Nanobody design against a Myxococcia outer membrane beta-barrel protein

The target was an outer membrane beta-barrel protein from Myxococcia: MLTSRAALCSFLVLLAAGTAAADGAKTLGIDGGLALPTGDWGDAAGVGIGALARFEMPLRPKLTLTARAGYLQHLSKENNGADSSSSELPLLGGVRYDFSGDDNAQLYGGAELGFIMSRISIDVNGQSMSDSDTNLGMTLGGGYRTGKLDLRANLLFPDVGELGDVMGLMATLGYHLTTL

The starting nanobody, numbered sequentially along its chain, was: EVQLVESGGGLVQPGGSLRLSCAASGFDSSLNIGAWFRQAPGKEREGVSGINTRSGATYYADSVKGRFTISSDNAKNTVYLQMNSLRPEDTAVYYCARAGSVRKGGKKVLDADYWGKGTLVTVSS

This is the structural model for those sequences.
Amino acid sequence: MLTSRAALCSFLVLLAAGTAAADGAKTLGIDGGLALPTGDWGDAAGVGIGALARFEMPLRPKLTLTARAGYLQHLSKENNGADSSSSELPLLGGVRYDFSGDDNAQLYGGAELGFIMSRISIDVNGQSMSDSDTNLGMTLGGGYRTGKLDLRANLLFPDVGELGDVMGLMATLGYHLTTL
Amino acid sequence: EVQLVESGGGLVQPGGSLRLSCAASGFDSSLNIGAWFRQAPGKEREGVSGINTRSGATYYADSVKGRFTISSDNAKNTVYLQMNSLRPEDTAVYYCARAGSVRKGGKKVLDADYWGKGTLVTVSS
């Protein structure tokens, strides 16, 4: 069920991007990164570490449609000696707007919206007991791109229904893999 | 605030039975994972049994399978562990754990886990 929902969401985002393509190269990349929960989320979950696949498609000069999907695994917070773990699977669509620079070096701002599935597991004698919750999430931030490298930093809102209550920071270092 | 309260521990003779309860309070979201752990003196804490209260899936450690039964009453936000045919090696402090997403004090806490303070079970003749 989770895999089917994630696959459907990814397909719908890609389909929409394909039907709205403008002139210019579509690209694929991969981002490695960190999420730092803050506030009450930070009391419950440690730093998230993971990777995201990135798709980009130019829409207009300076304006690019983006999609990212990935997996972040949080470091455990020690709590009464039991092993618990949490993770997110974000599926985000958005836009990037280039402020300055040329094709080789650009500052940009961007926003993303999509679904973030959060999963928590408890290990009970080597067997995982788990549950998940999926929320509409968003990111807001900017970055710097030079050559094939991309550095991005965002405010991260895993649940837009709880904007003031659930937030964190996300930073990614990305690499352009190929042009489609 | 979310709190877990274990009850039902005590002293029992070998072959006896006890029913542990873990009542959760102070939350308005889903803590769909419930589990029991135990820690005997001088030993590491070990998992005993688990349940997903949404799906009904259960797990039992081999040492307790057939003797212990985990269940839940979702209306009361309570997870139970029925312990039958108790042995001296079952002597331990039993801890309840719950996990899931919760609203805590009017705020949502993603991927939370909560633990009780424990209840002592002593099996001795």

All structures and binding outcomes here came from computation, not experiment.

The first variant, N32→K/N52→R/Y59→N, was expected to hurt binding badly. In CDR2, Y59 had rested against target V124, N125 and Q127, whereas asparagine offered only a hydrogen bond to N125. K32 formed a salt bridge with target D131, but binder R54 lost its own, and the pose shifted. Losing the aromatic surface may have contributed.

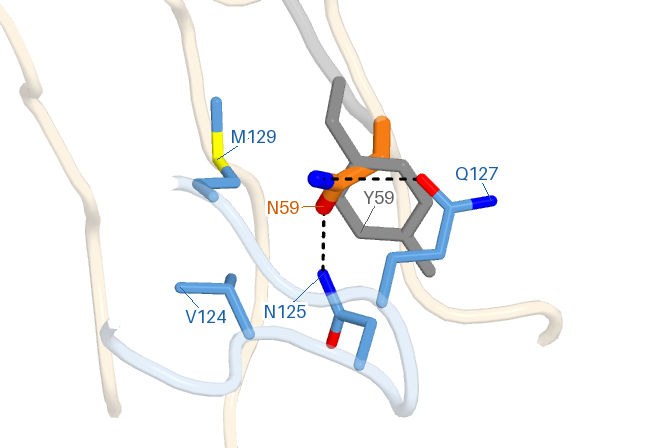
Y59→N beside target V124, N125, Q127 and M129, with the old side chain gray, the new one orange and target residues blue. Each close-up shows one of several predicted models, with close polar atoms joined by dashes; the discussion ignores those that don't recur across predictions.

R103→E/K108→R/L110→H was expected to make little difference. In CDR3, E103 lost the salt bridge to target E162, R108 kept the bridge to D133 but not D159, and H110 traded packing on P158 and V166 for glancing contacts. New polar contacts elsewhere, including binder R45 with target D83, may have compensated.

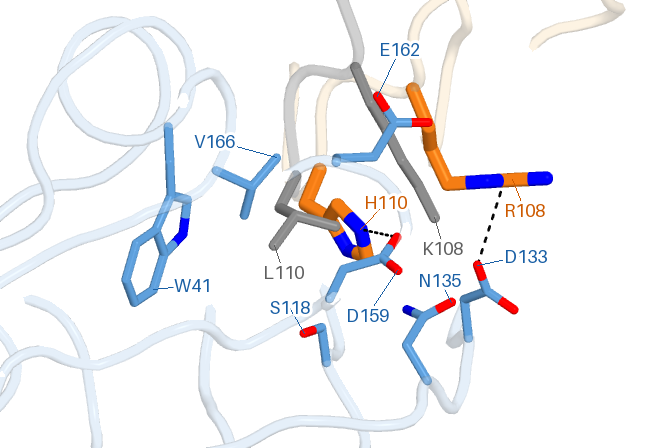
L110→H and K108→R near target W41, D133, D159 and V166.

A large predicted loss followed N32→S/A57→E/A112→P. Serine kept the hydrogen bond to target D131 without asparagine's packing, while E57 and P112 made almost no contact. The nanobody shifted, losing hydrophobic contacts with target I120, I122 and V124, which plausibly explained the damage.

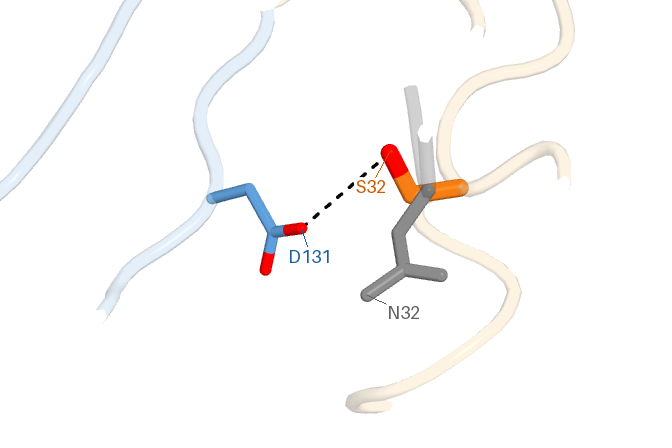
N32→S beside target D131.

S101→H/G106→L/V109→P was expected to hurt. Each new side chain found a target partner: H101 met D133, L106 met A44, and P109 met I120 in place of valine's contact with D40. However, the pose moved and binder F37 and Y59 came away from target I122 and V124, apparently outweighing those gains.

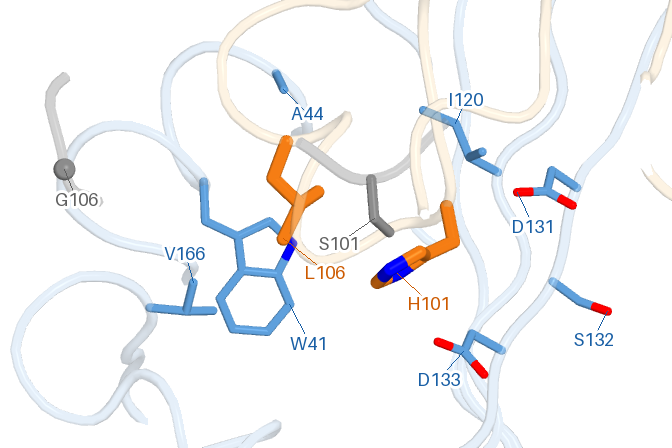
S101→H and G106→L near target A44, I120 and D133.

S101→N/A112→E/D113→L was expected to help and became the incumbent. D113 had only grazed the target, whereas leucine settled against N79 and I122. N101 and E112 remained marginal, and binder D111 gained contacts with target W41. Exchanging a carboxylate for a nonpolar side chain beside a hydrophobic strand was the likeliest benefit, though it was never tested alone.

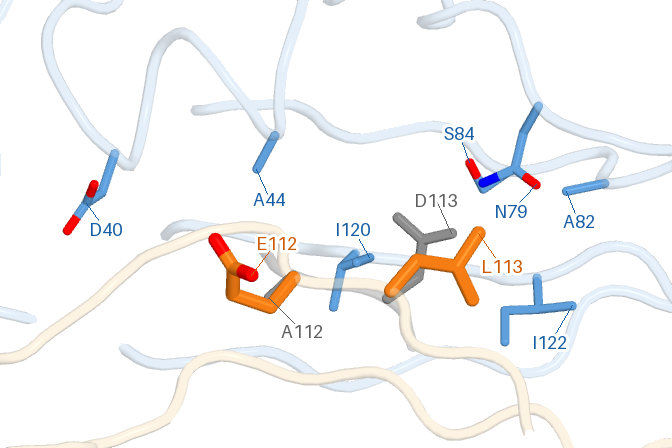
D113→L and A112→E near target A44, N79, I120 and I122.

Made on this new incumbent, I33→K/N101→T/L113→T was expected to hurt severely. No reliable pose emerged, so only the old contacts could be read. I33 in CDR1 had covered target I120, I122 and M129 through D131, and lysine would probably have buried a charge on that largely nonpolar patch. Threonine also offered less hydrophobic surface than L113.

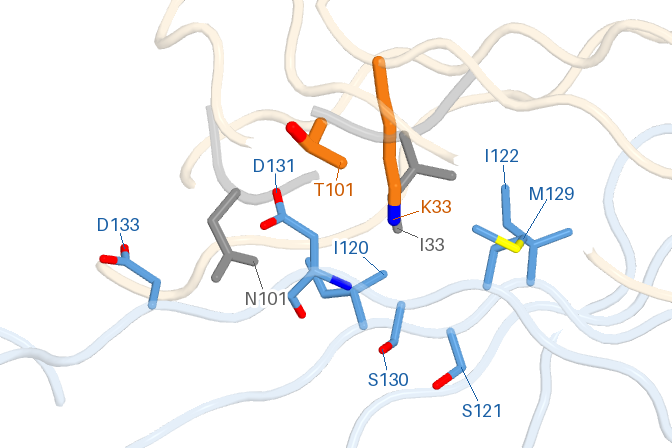
I33→K and N101→T near target I120, I122, M129 and D133.

With I33→P/A57→I/D111→L, binding was expected to suffer. Proline retained only target M129 from isoleucine's broad footprint, and I57 found no lasting partner. L111 reached target I120 but could not make aspartate's hydrogen bonds to W41 and S86. Either loss could have mattered.

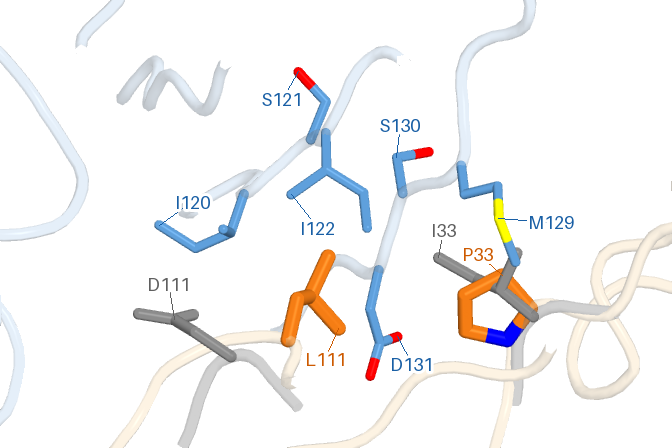
D111→L and I33→P near target I120, I122 and M129, with the old binder laid onto the new pose.

R54→F/D111→L/L113→I was expected to hurt. Phenylalanine gave up arginine's salt bridge to target D131 and its hydrogen bond to the S132 backbone, with nothing in return. L111 and I113 both lay against target I120 in a shifted pose, while binder I33 lost that contact, suggesting that the new packing displaced better interactions.

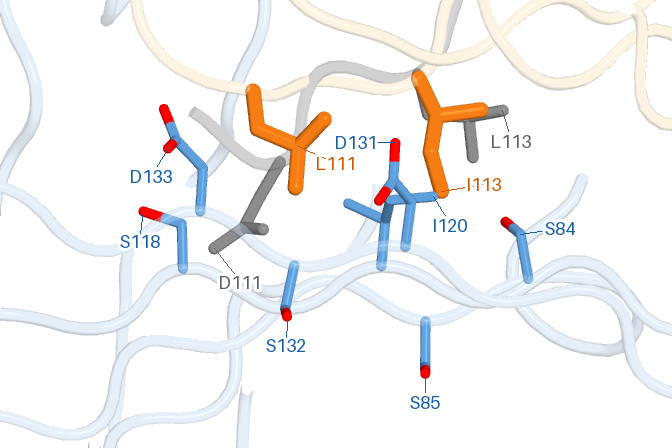
D111→L and L113→I near target S118, I120 and D131, with the old binder overlaid on the new pose.

G100→A/K108→S/D111→R was expected to hurt a great deal. K108 had bridged to target D133 and D159 and hydrogen-bonded to N135, and the short, neutral serine did none of this. R111 lay on target S118 and I120 rather than pairing with E88, while A100 made little contact. Removing the positive charge from an acidic patch was a plausible cause.

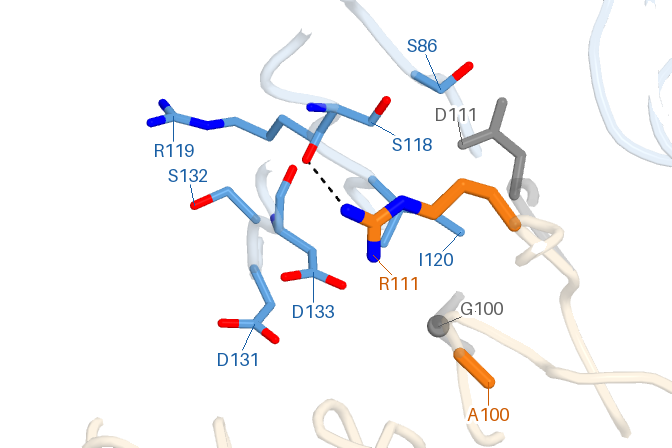
D111→R and G100→A near target S86, S118 and I120.

For Y59→F/K107→Y/L110→T, the prediction was weaker binding. F59 preserved tyrosine's packing, which pointed toward the CDR3 replacements. Y107 lost the contact with target D165, and the smaller T110 left W41, P158 and V166 for A44. Binder K108 also lost its bridge to target D159.

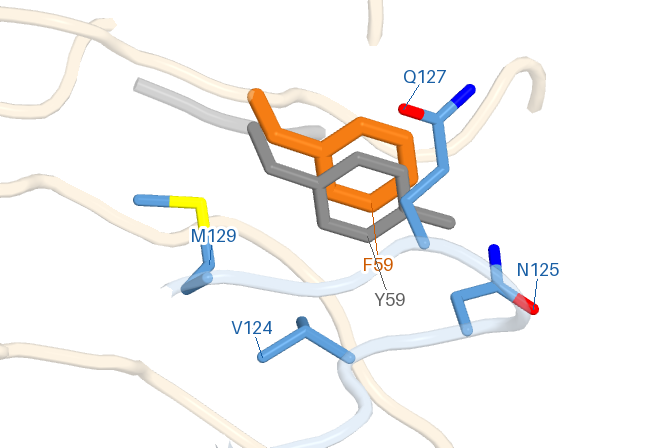
Y59→F beside target V124, N125, Q127 and M129.

I33→F/G100→Y/L110→S was expected to hurt sharply, and the complex could not be modelled with confidence. Both I33 and G100 had been near target I120, so two aromatic rings may have crowded that spot. Serine was also a poor substitute for leucine against target W41, P158 and V166.

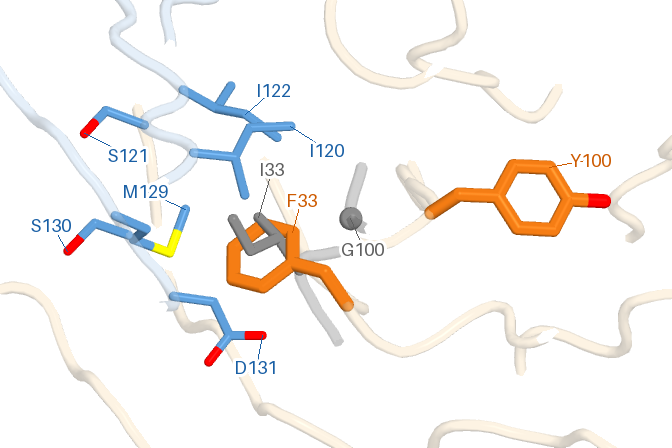
I33→F and G100→Y near target I120, I122 and M129.

The variant R103→P/K107→V/L110→I was expected to hurt. Two positive charges disappeared, along with the bridge to target E162 and the contact with D165, although P103 picked up V166. Despite matching leucine in size, I110 merely brushed target D43 and A44. Its branching, or a loop reshaped by proline, may have kept it from leucine's site.

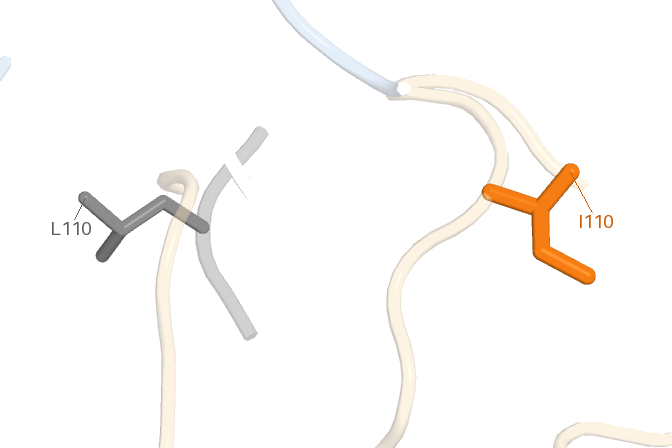
L110→I with the old binder laid onto the new pose and no target residue close enough to draw.

N32→Q/N52→Y/G106→A was expected to do major harm and yielded no dependable pose. The two asparagines had hydrogen-bonded to target D131 and the S130 backbone. Longer or bulkier side chains may not have fitted so close to the strand, though an effect of A106 on the loop could not be excluded.

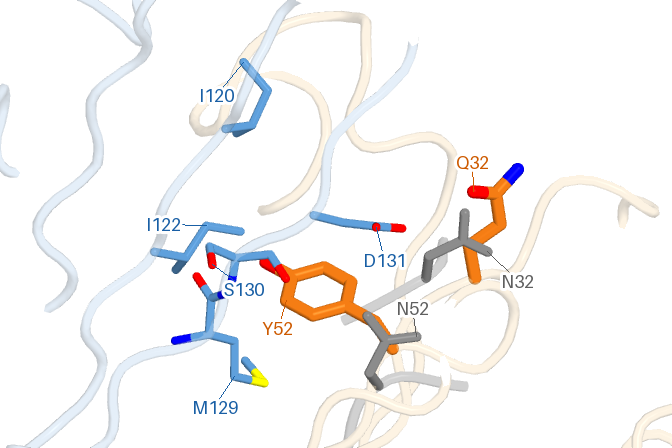
N52→Y and N32→Q near target M129, S130 and D131.

G100→R/R103→G/L113→Y was expected to hurt greatly, leaving the nanobody's placement uncertain. Arginine and tyrosine added bulk where glycine and leucine had sat beside target I120 and I122, so crowding was a reasonable guess. G103 also removed the side chain that had paired with target E162.

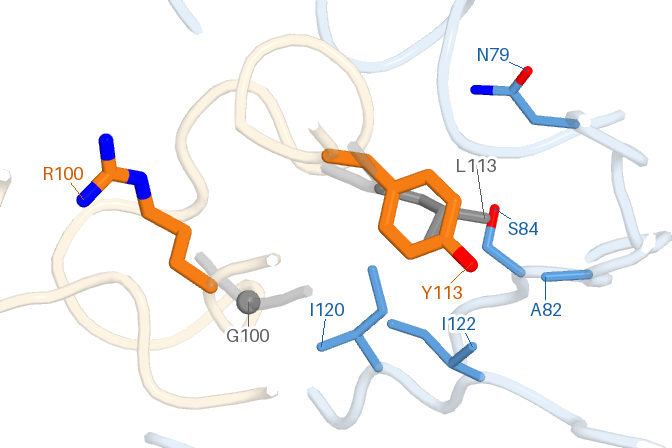
L113→Y and G100→R near target N79, I120 and I122.

S30→G/A57→S/D111→G was expected to help and took over as the incumbent. G30 and S57 only skimmed the target. D111 had hydrogen-bonded to target W41 and S86 but sat near the negatively charged E88. Glycine removed both the bonds and the repulsion, and binder N101 and L110 gained contacts with target S118. Since leucine and arginine had also removed the negative charge in losing variants, small size or flexibility may have mattered too, but no replacement was isolated.

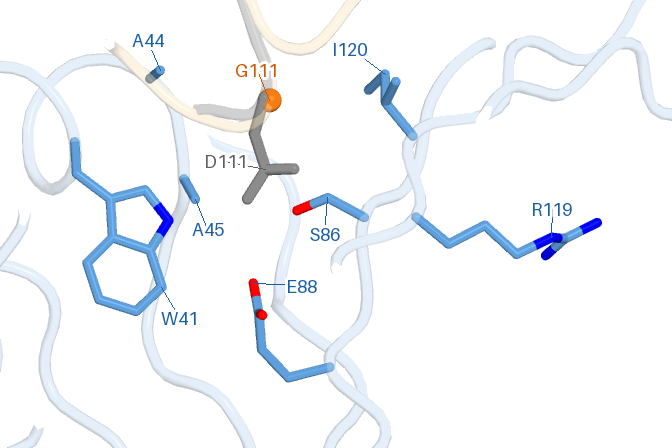
D111→G near target W41, S86, E88 and I120.

Against that incumbent, K108→R/V109→T/L110→F was expected neither to help nor to hurt. R108 kept the bridge to target D159 and added one to D133, T109 hydrogen-bonded to the backbone of D40 and W41, and F110 kept all of leucine's partners. Binder K107 lost target D165. The extra bonds brought no predicted gain, and the replacements were not kept.

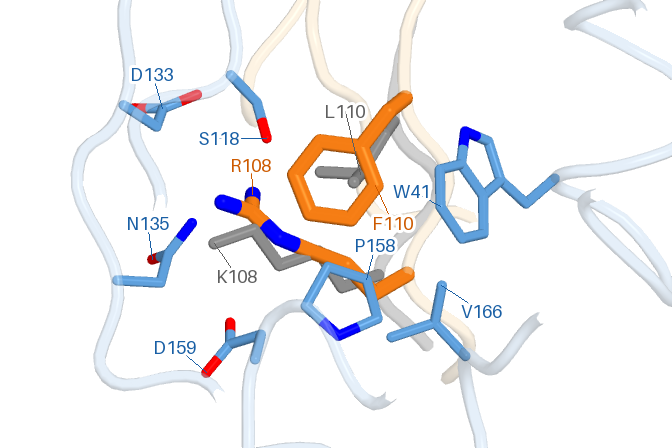
L110→F and K108→R near target W41, D133, P158 and D159.

I33→V/I51→Y/R103→N was expected to hurt. The shorter V33 no longer reached target I120, N103 lost the bridge to E162, and Y51 still only grazed M129. CDR1 appeared to rearrange, as binder L31 moved onto the target and N32 let go of target D131.

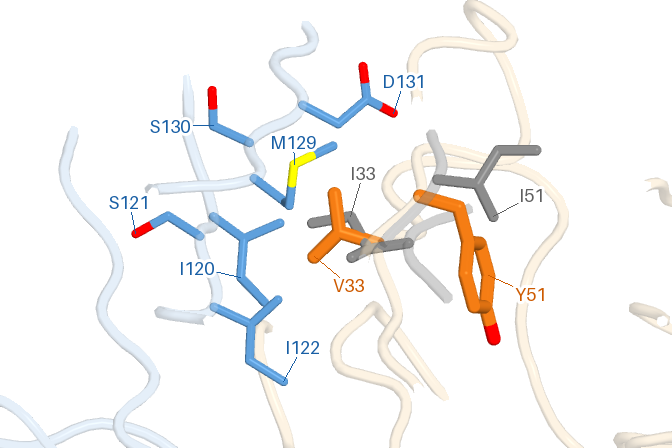
I33→V and I51→Y near target I120, I122, M129 and D131.

Binding was expected to suffer with G30→S/R103→K/L110→V. K103 preserved the bridge to target E162, and S30 made no lasting contact. Valine kept target W41 but fell short of S118, P158 and V166, making lost packing the most evident explanation.

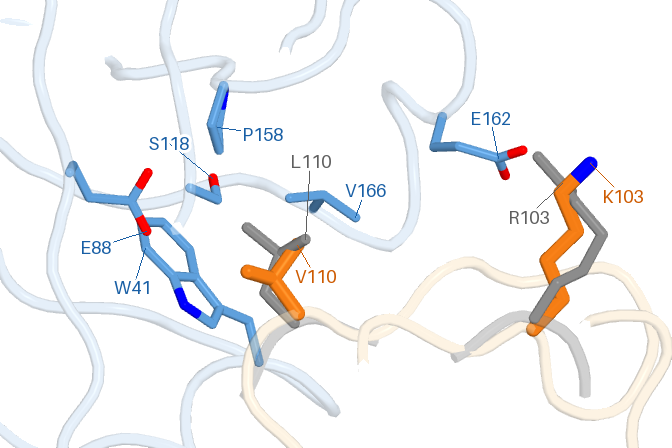
L110→V and R103→K near target W41, P158, E162 and V166.

The best design overall carried S30→G/A57→S/S101→N/D111→G/A112→E/D113→L. It had a confidently modelled interface and was predicted to bind far better than the start: EVQLVESGGGLVQPGGSLRLSCAASGFDSGLNIGAWFRQAPGKEREGVSGINTRSGSTYYADSVKGRFTISSDNAKNTVYLQMNSLRPEDTAVYYCARAGNVRKGGKKVLGELYWGKGTLVTVSS

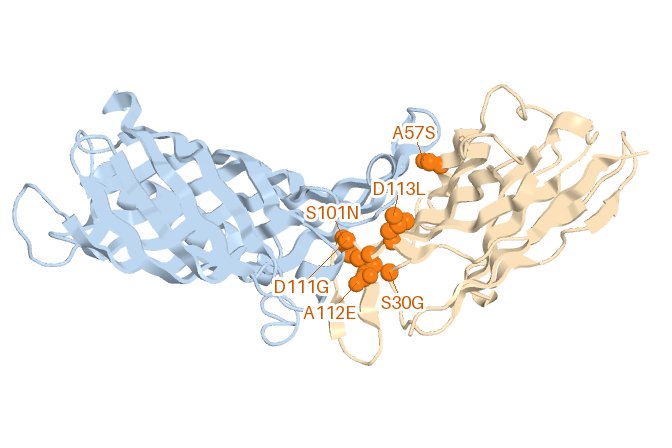
The final complex, with the target pale blue, the binder pale orange and side chains that differ from the start as orange spheres.

Taken together, the predictions favored close nonpolar packing on the target strands bearing I120, I122, V124 and M129, supplied by binder I33, F37, an aromatic ring at 59 and probably L113. Beside this patch, they favored short hydrogen-bonding asparagines at binder positions 32 and 52, with R54 facing target D131 and D133. In CDR3, they favored lysine or arginine at 108 for the acidic patch around target D159, leucine or phenylalanine at 110 for target W41, P158 and V166, and glycine at 111. Binder R103 and K107 added salt bridges, though the one from 103 was lost in one variant without net cost.

The choices to avoid appeared to be replacing I33, adding bulk at 52 or 100, stripping the charge from 54 or 108, placing small or beta-branched residues at 110, and putting large ones at 111. Because every variant combined several replacements, each of these preferences remained an inference.